Fitting a nanobody to a ketosteroid isomerase-like protein

The surface this nanobody covers, on a ketosteroid isomerase-like protein from Sphingobium boeckii, is built from helices, strands and loops. The helices offer aromatic and aliphatic side chains alongside polar ones, including a glutamate and a histidine. The strands add acidic and amide groups, and a loop presents small valine and serine residues. Every structure here is computed, and every effect on binding is a model's prediction rather than a measurement.

The target sequence: MPRLGFSCDQSILWRHSMRDAKAQEISDGILQMYRSRDAGFLAKMAADDFVFWDNVSVVEKTVDTIMTEFNQHVGQFESLDATPVRFEPLSDGFLLQYVVQGFVERDESAKDQHVCLIVRLKEGRIARIDEYCDSGG

The starting nanobody: QVQLQESGGGLVQAGGSLRLSCAASGSTSSITAMGWYRQAPGKQRELVAVIRNGITNYADSVKGRFTISRDNAKNTVYLQMDSLRPEDTAVYYCNAVVYVMIRVDYWGQGTQVTVSS

Backbone model:
Amino acid sequence: MPRLGFSCDQSILWRHSMRDAKAQEISDGILQMYRSRDAGFLAKMAADDFVFWDNVSVVEKTVDTIMTEFNQHVGQFESLDATPVRFEPLSDGFLLQYVVQGFVERDESAKDQHVCLIVRLKEGRIARIDEYCDSGG
Amino acid sequence: QVQLQESGGGLVQAGGSLRLSCAASGSTSSITAMGWYRQAPGKQRELVAVIRNGITNYADSVKGRFTISRDNAKNTVYLQMDSLRPEDTAVYYCNAVVYVMIRVDYWGQGTQVTVSS
């Protein structure tokens, strides 16, 4: 924490830097869920009023629901990774664009799925994720 | 995991009809779409029909002849195939799509449809 006596401009920049650092940490954790095949990070970071929504299922989900569903189905992939494309801090959260790369040997296809998340944070916790993705066709 | 079981294939004469069924079991709450694909020997697997949230899409080659429908209570999808032609001969595969921050496809074992002239 910076000391008292910072100029107004320096105090504002320090608070923005700390907010952005937390947002970046949460962004990194989301990408890591694909690599570990475990969405438990969402449960750790969820605010009490957490909501997940995506443009494919169009159903609002609790953290327990999305974590359980993710963990039930990602075992199908022989390799699974997520590569960041763009991170933009926002006043109440962040925008994250990334590509998910998954391979299933039976299908012999390495399809890239492009994802954009709009994440709202509340007191350093995830209050809402809105996911927009290319459903692949 | 999702398991898919097709039924209803067989031999039929040109101009005839068949109805395929595919029942999904297992972790089905996350299924966002179901559909049918077909594959003739030596050819690529091709989309026949898909249903998502009541909205249907068909391959051009089957429009007006095939109808996909879904019974959500039974997690079962149907393909009504009318005015069958010899070129419809293929193994028909049921597909279910799950979306959980990534698309996952599940496939049935396939059912043979043979249309004789």
């Amino acid at each position: 924490m910076p000391r008292l006596g910072f100029s107004c401009d320096q105090s504002i920049l320090w608070r923005h830097s700390m907010r952005d650092a937390k947002a970046q940490e949460i962004s990194d954790g989301i990408l890591q869920m694909y690599r570990s095949r475990d969405a438990g990070f969402l449960a750790k970071m969820a605010a009490d009023d957490f909501v997940f929504w995506d443009n494919v299922s169009v159903v609002e989900k609790t953290v327990d629901t999305i974590m359980t569903e993710f963990n039930q189905h990602v075992g199908q992939f022989e390799s699974l990774d997520a590569t960041p494309v763009r991170f933009e801090p926002l006043s109440d959260g962040f925008l994250l664009q990334y590509v998910v790369q998954g391979f299933v040997e039976r299908d012999e296809s390495a399809k890239d799925q492009h994802v954009c998340l709009i994440v709202r944070l509340k007191e350093g916790r995830i209050a809402r994720i809105d996911e927009y993705c290319d459903s692949g066709g | 995991q999702v398991q898919l079981q097709e039924s209803g294939g067989g031999l039929v004469q040109a101009g005839g009809s068949l109805r395929l069924s595919c029942a999904a079991s297992g972790s089905t709450s996350s299924i966002t779409a179901m559909g049918w694909y077909r594959q003739a020997p030596g050819k690529q697997r091709e989309l026949v029909a898909v249903i998502r949230n009541g909205i249907t899409n068909y391959a051009d080659s089957v429009k007006g002849r095939f109808t996909i429908s879904r019974d959500n209570a039974k997690n079962t999808v149907y393909l009504q195939m009318d005015s069958l032609r010899p070129e419809d001969t293929a193994v028909y595969y049921c597909n279910a799509v799950v979306y959980v921050m990534i698309r996952v496809d599940y496939w049935g074992q396939g059912t043979q449809v043979t249309v004789s002239s």

Numbering is sequential along each chain, with no antibody scheme. Most starting contacts come from the nanobody's third binding loop, CDR3, between Val98 and Tyr106, with support from CDR1. Each candidate mutates the baseline, meaning the best nanobody so far.

What does Ser30→Ala do in CDR1? The calculation favors it, and it joins the baseline. Serine hydrogen-bonds to the target's Glu69, while alanine gives up that bond and still rests against the glutamate. Perhaps the bond does not repay the cost of pulling water away from the hydroxyl.

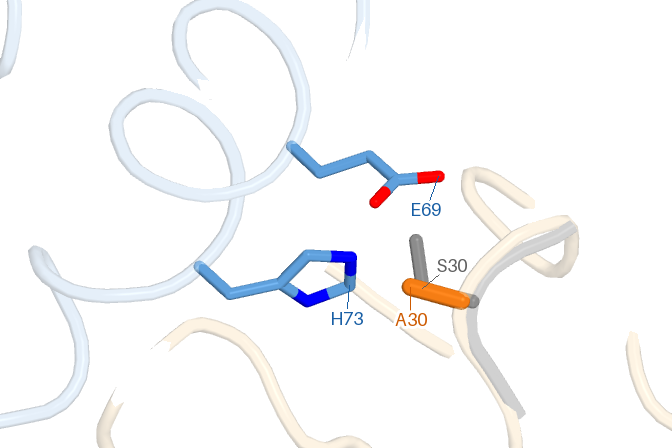
Ser30→Ala, with the old side chain gray, the new one orange, and target Glu69 and His73 blue. Only one of the repeated predictions is pictured each time, with dashes for its possible hydrogen bonds; some don't hold up in repeat predictions, and the text doesn't count them.

How does Ala30→Leu compare? The prediction is essentially unchanged, so alanine stays. Leucine keeps the contact with target Glu69 and reaches target Lys61, but the nanobody's Met101 loses touch with target Ile66. The extra bulk appears tolerated without adding anything overall.

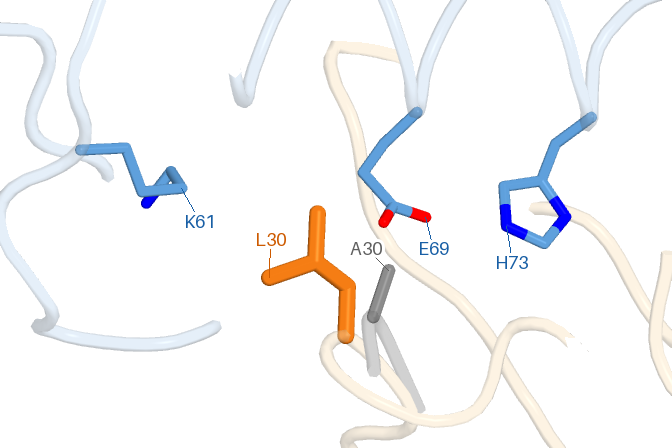
Ala30→Leu beside target Lys61, Glu69 and His73.

What about Thr32→Ser + Val104→Ile? The pair is expected to hurt. Threonine lies against the target's Val56 and Ser57, whereas serine, a methyl group smaller, only grazes Val56. Isoleucine keeps target His73 and Phe77 but loses Gln76, which now hydrogen-bonds to the nanobody's Tyr106. Either loss of packing could be responsible.

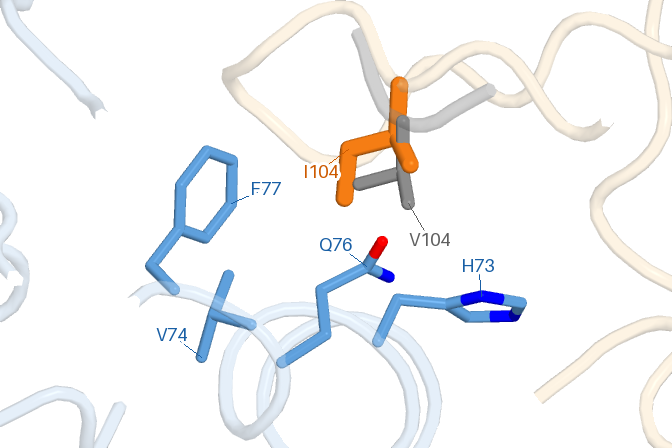
Val104→Ile among target His73, Val74, Gln76 and Phe77.

How does Arg52→Lys + Tyr106→Arg fare? This candidate is disfavored by the calculation. Position 52, in CDR2, only skims the target with either residue. Tyr106 sits against target His73 and Gln76 and hydrogen-bonds to the histidine, while arginine offers just a hydrogen bond to Gln76. That makes the lost tyrosine the likelier cause, though this pair alone cannot establish it.

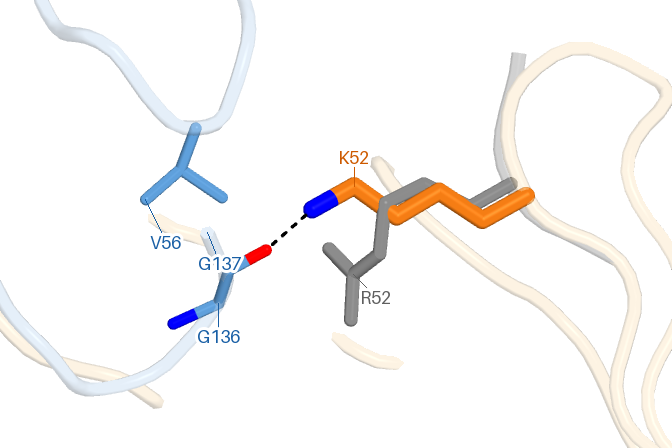
Arg52→Lys near target Val56, Gly136 and Gly137.

What comes of Ser27→Met + Arg103→Leu? Together they are predicted to destabilize the complex. The two positions keep their backbone hydrogen bonds, to target His73 and Gln113 respectively. Methionine adds contact with target Gln72, leucine meets target Ser135, and the nanobody's Asp105 gains a salt bridge to target Lys111. These gains do not explain the decline.

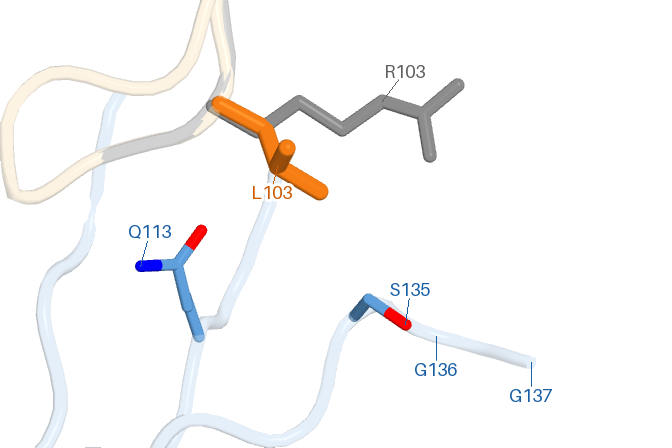
Arg103→Leu with target Gln113, Ser135, Gly136 and Gly137.

What is the effect of Tyr106→Phe? It is strongly disfavored by the calculation. The ring still touches target His73, but the hydrogen bond to that residue and the contact with target Gln76 disappear. New bonds from the nanobody's Gln1 and Ser27 to target Gln72 do not compensate. Since only a hydroxyl is removed, that group probably helps anchor this end of CDR3 to the helix.

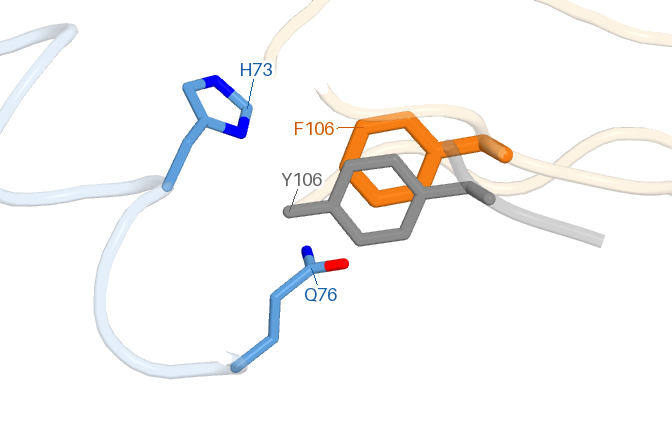
Tyr106→Phe next to target His73 and Gln76.

And Met101→Arg? This mutation is expected to hurt. Methionine nestles among the target's Met33, Tyr34, Phe52, Ile66 and Phe70. Arginine loses Met33 while adding hydrogen bonds to target Tyr34, Tyr98 and Gln113 and a salt bridge to target Glu131. Placing a charge in such oily surroundings may cost more than those bonds return. The nanobody's Tyr106 also loses its bond to target His73.

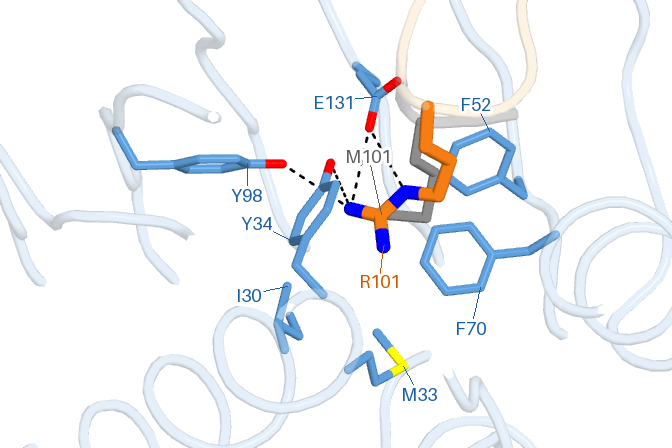
Met101→Arg amid target Ile30, Met33, Tyr34, Phe52, Phe70, Tyr98 and Glu131.

Where does Ser27→Asn + Asn53→Ile land? About level with the baseline, which stays as it is. Asparagine at 27 preserves the backbone bond to target His73 and adds contact with target Gln72. Position 53 goes from brushing target Val56 and Val58 to making no steady contact, so little seems to be gained or surrendered.

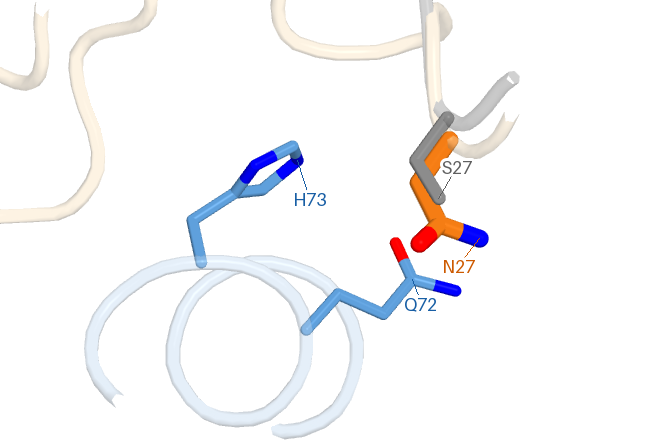
Ser27→Asn alongside target Gln72 and His73.

What happens with Ser29→Phe + Tyr99→Phe? The calculation disfavors the combination. Position 29 loses its hydrogen bond to target Glu69. At 99, the tyrosine's bonds to target Gln113 and Glu131 vanish, along with its contact with target Asp54, leaving the ring against target Val56, Cys133 and Ser135. Both mutations take a hydroxyl away from polar partners, and either could account for the result.

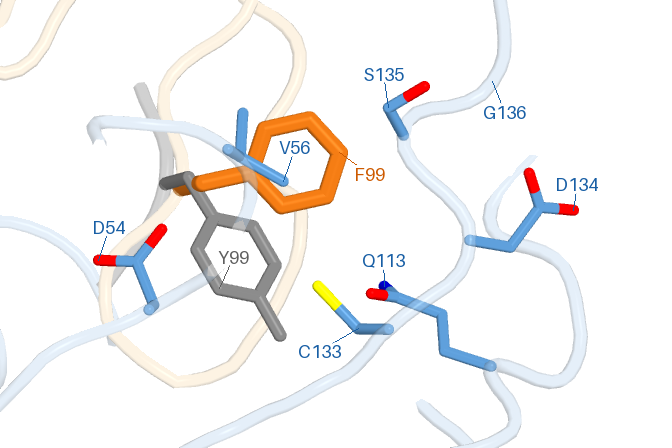
Tyr99→Phe with target residues including Asp54, Val56, Gln113, Cys133 and Ser135.

How about Ser27→Gly + Val98→Leu? This pair is predicted to destabilize the complex. With glycine, the backbone bond from position 27 to target His73 is lost, possibly because the loop becomes more flexible. Leucine touches the same histidine as valine does and finds no new partner. The two effects cannot be separated here.

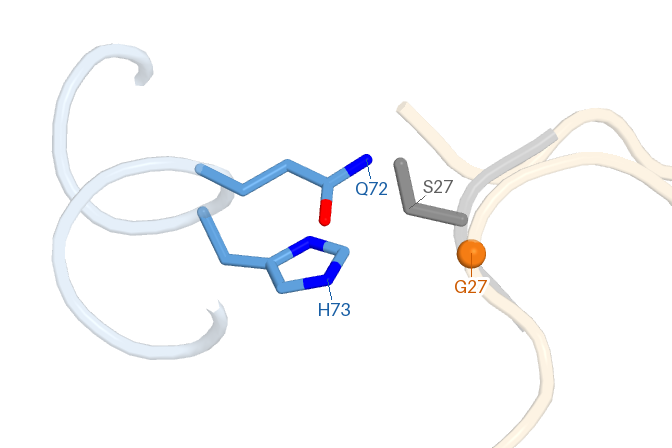
Ser27→Gly near target Gln72 and His73.

What does Arg52→Lys do alone? It makes no appreciable difference to the prediction, and arginine is retained. Both residues brush target Val56, and lysine also grazes target Ser135. This suggests that Tyr106→Arg drives the decline when the two mutations are combined.

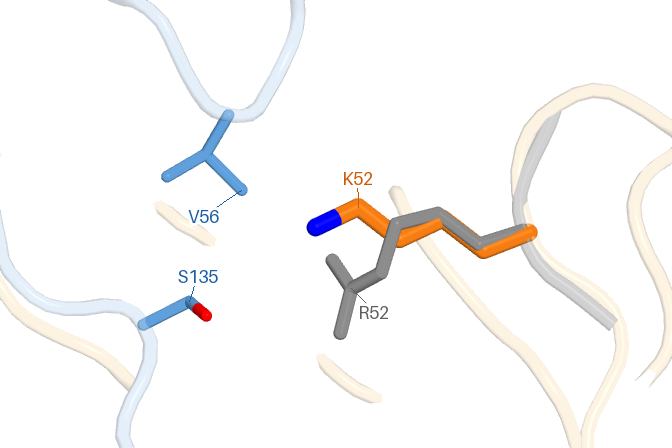
Arg52→Lys beside target Val56 and Ser135.

What follows from Asn53→Arg + Ile102→Tyr? They are predicted to stabilize the complex, and both enter the baseline. Arginine turns a glancing contact with target Val58 into a firm one. Where isoleucine touches the target's Phe77 and Val100, tyrosine meets its Tyr34, Phe70, His73, Val74, Phe77 and Leu80, and hydrogen-bonds to the backbone of Phe70 and Val74. A ring with a polar tip plausibly suits this aromatic pocket edged by backbone, although this candidate cannot divide the credit.

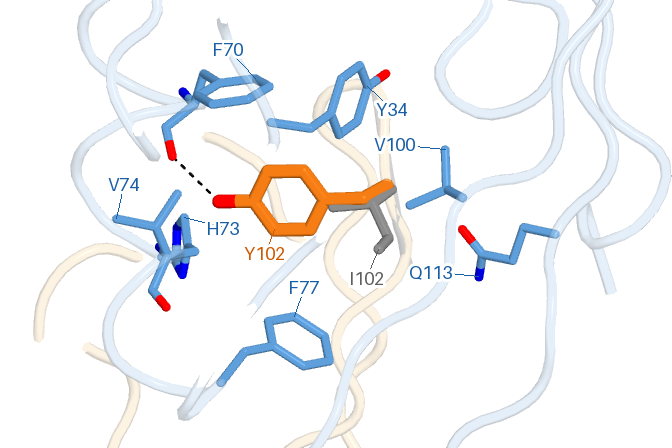
Ile102→Tyr among target Tyr34, Phe70, His73, Val74, Phe77, Val100 and Gln113.

How is Arg52→Trp + Val98→Tyr judged? It is expected to hurt a great deal. Tryptophan gains a hydrogen bond to the backbone of target Val56, and tyrosine bonds to that of target Glu69 while staying against His73. Nearby contacts shift in both directions: the nanobody's Val100 loses target His73, and its Met101 trades target Ile66 for Tyr34. The large rings may push CDR3 out of its preferred fit, but the contacts do not clearly explain so large a drop.

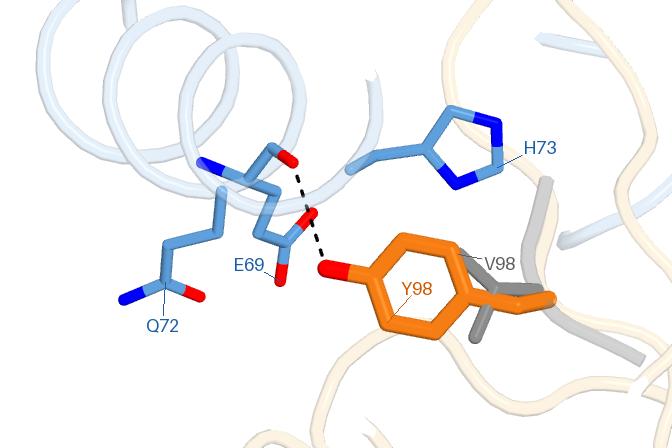
Val98→Tyr with target Glu69, Gln72 and His73.

What about Thr32→Val + Asp105→Gln? The calculation favors them, so both are carried forward. Valine, shaped like threonine but nonpolar, keeps the contacts with target Val56 and Ser57. Aspartate has no steady partner, whereas glutamine lightly touches target Asp107, which also gains a hydrogen bond from the nanobody's Trp107. A few CDR3 packing contacts are lost. Better hydrophobic matching at 32 or less charge repulsion at 105 could underlie the gain.

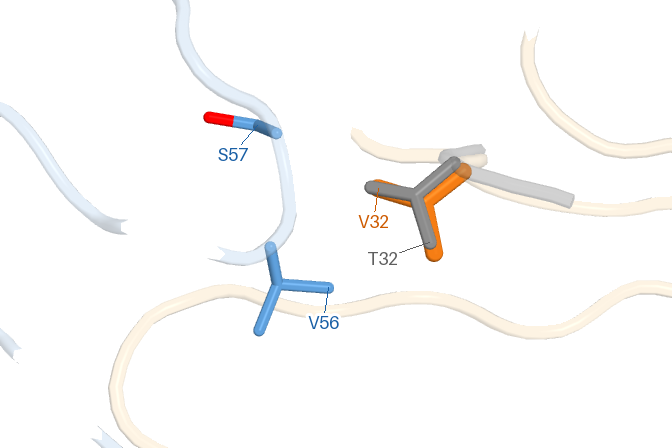
Thr32→Val against target Val56 and Ser57.

What does Tyr102→Ile do in this setting? The reversal is disfavored, and tyrosine remains. Isoleucine touches the target's Phe77, Leu80 and Val100, but loses the other aromatic neighbors and the hydrogen bonds to the helix backbone. Because this mutation comes alone, it supports a contribution from Tyr102 itself.

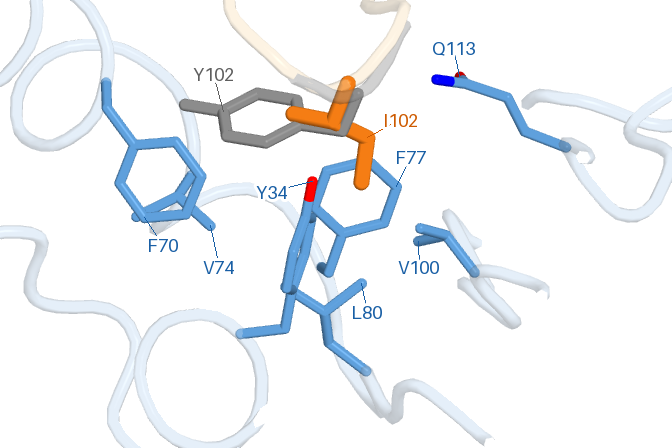
Tyr102→Ile amid target Tyr34, Phe70, Val74, Phe77, Leu80, Val100 and Gln113.

The best design overall carries Ser30→Ala + Thr32→Val + Asn53→Arg + Ile102→Tyr + Asp105→Gln. The calculation strongly favors it over the starting nanobody, and its interface is predicted with confidence.

Its sequence: QVQLQESGGGLVQAGGSLRLSCAASGSTSAIVAMGWYRQAPGKQRELVAVIRRGITNYADSVKGRFTISRDNAKNTVYLQMDSLRPEDTAVYYCNAVVYVMYRVQYWGQGTQVTVSS

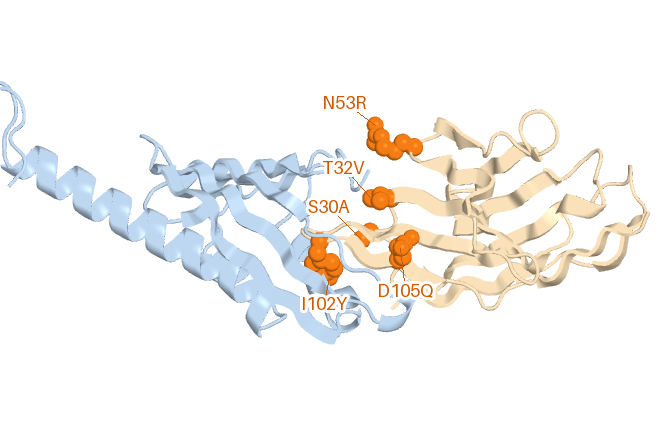
The final complex, with the target pale blue, the nanobody pale orange, and side chains that differ from the start as orange spheres.

Against this target, the predictions favor an interface carried by CDR3, combining hydrophobic packing with well-placed hydroxyls. The clearest preferences are tyrosine at nanobody position 106, bonded to target His73, tyrosine at 102, bonded to the helix backbone, and methionine over arginine at 101, near target Phe52 and Phe70. The nanobody's Tyr99 also looks worth keeping for its bonds to target Gln113 and Glu131, though it is changed only in a pair.

Around that core, the predictions favor alanine over serine at nanobody position 30, with leucine about as good. The nanobody's Val32, Arg53 and Gln105 belong to favored pairs, but their individual value is unresolved. The changes to avoid are removing the hydroxyl at 106, putting arginine at 101, shrinking 102 to isoleucine, and placing large aromatics at 52 and 98 together, even when the model shows new hydrogen bonds in return.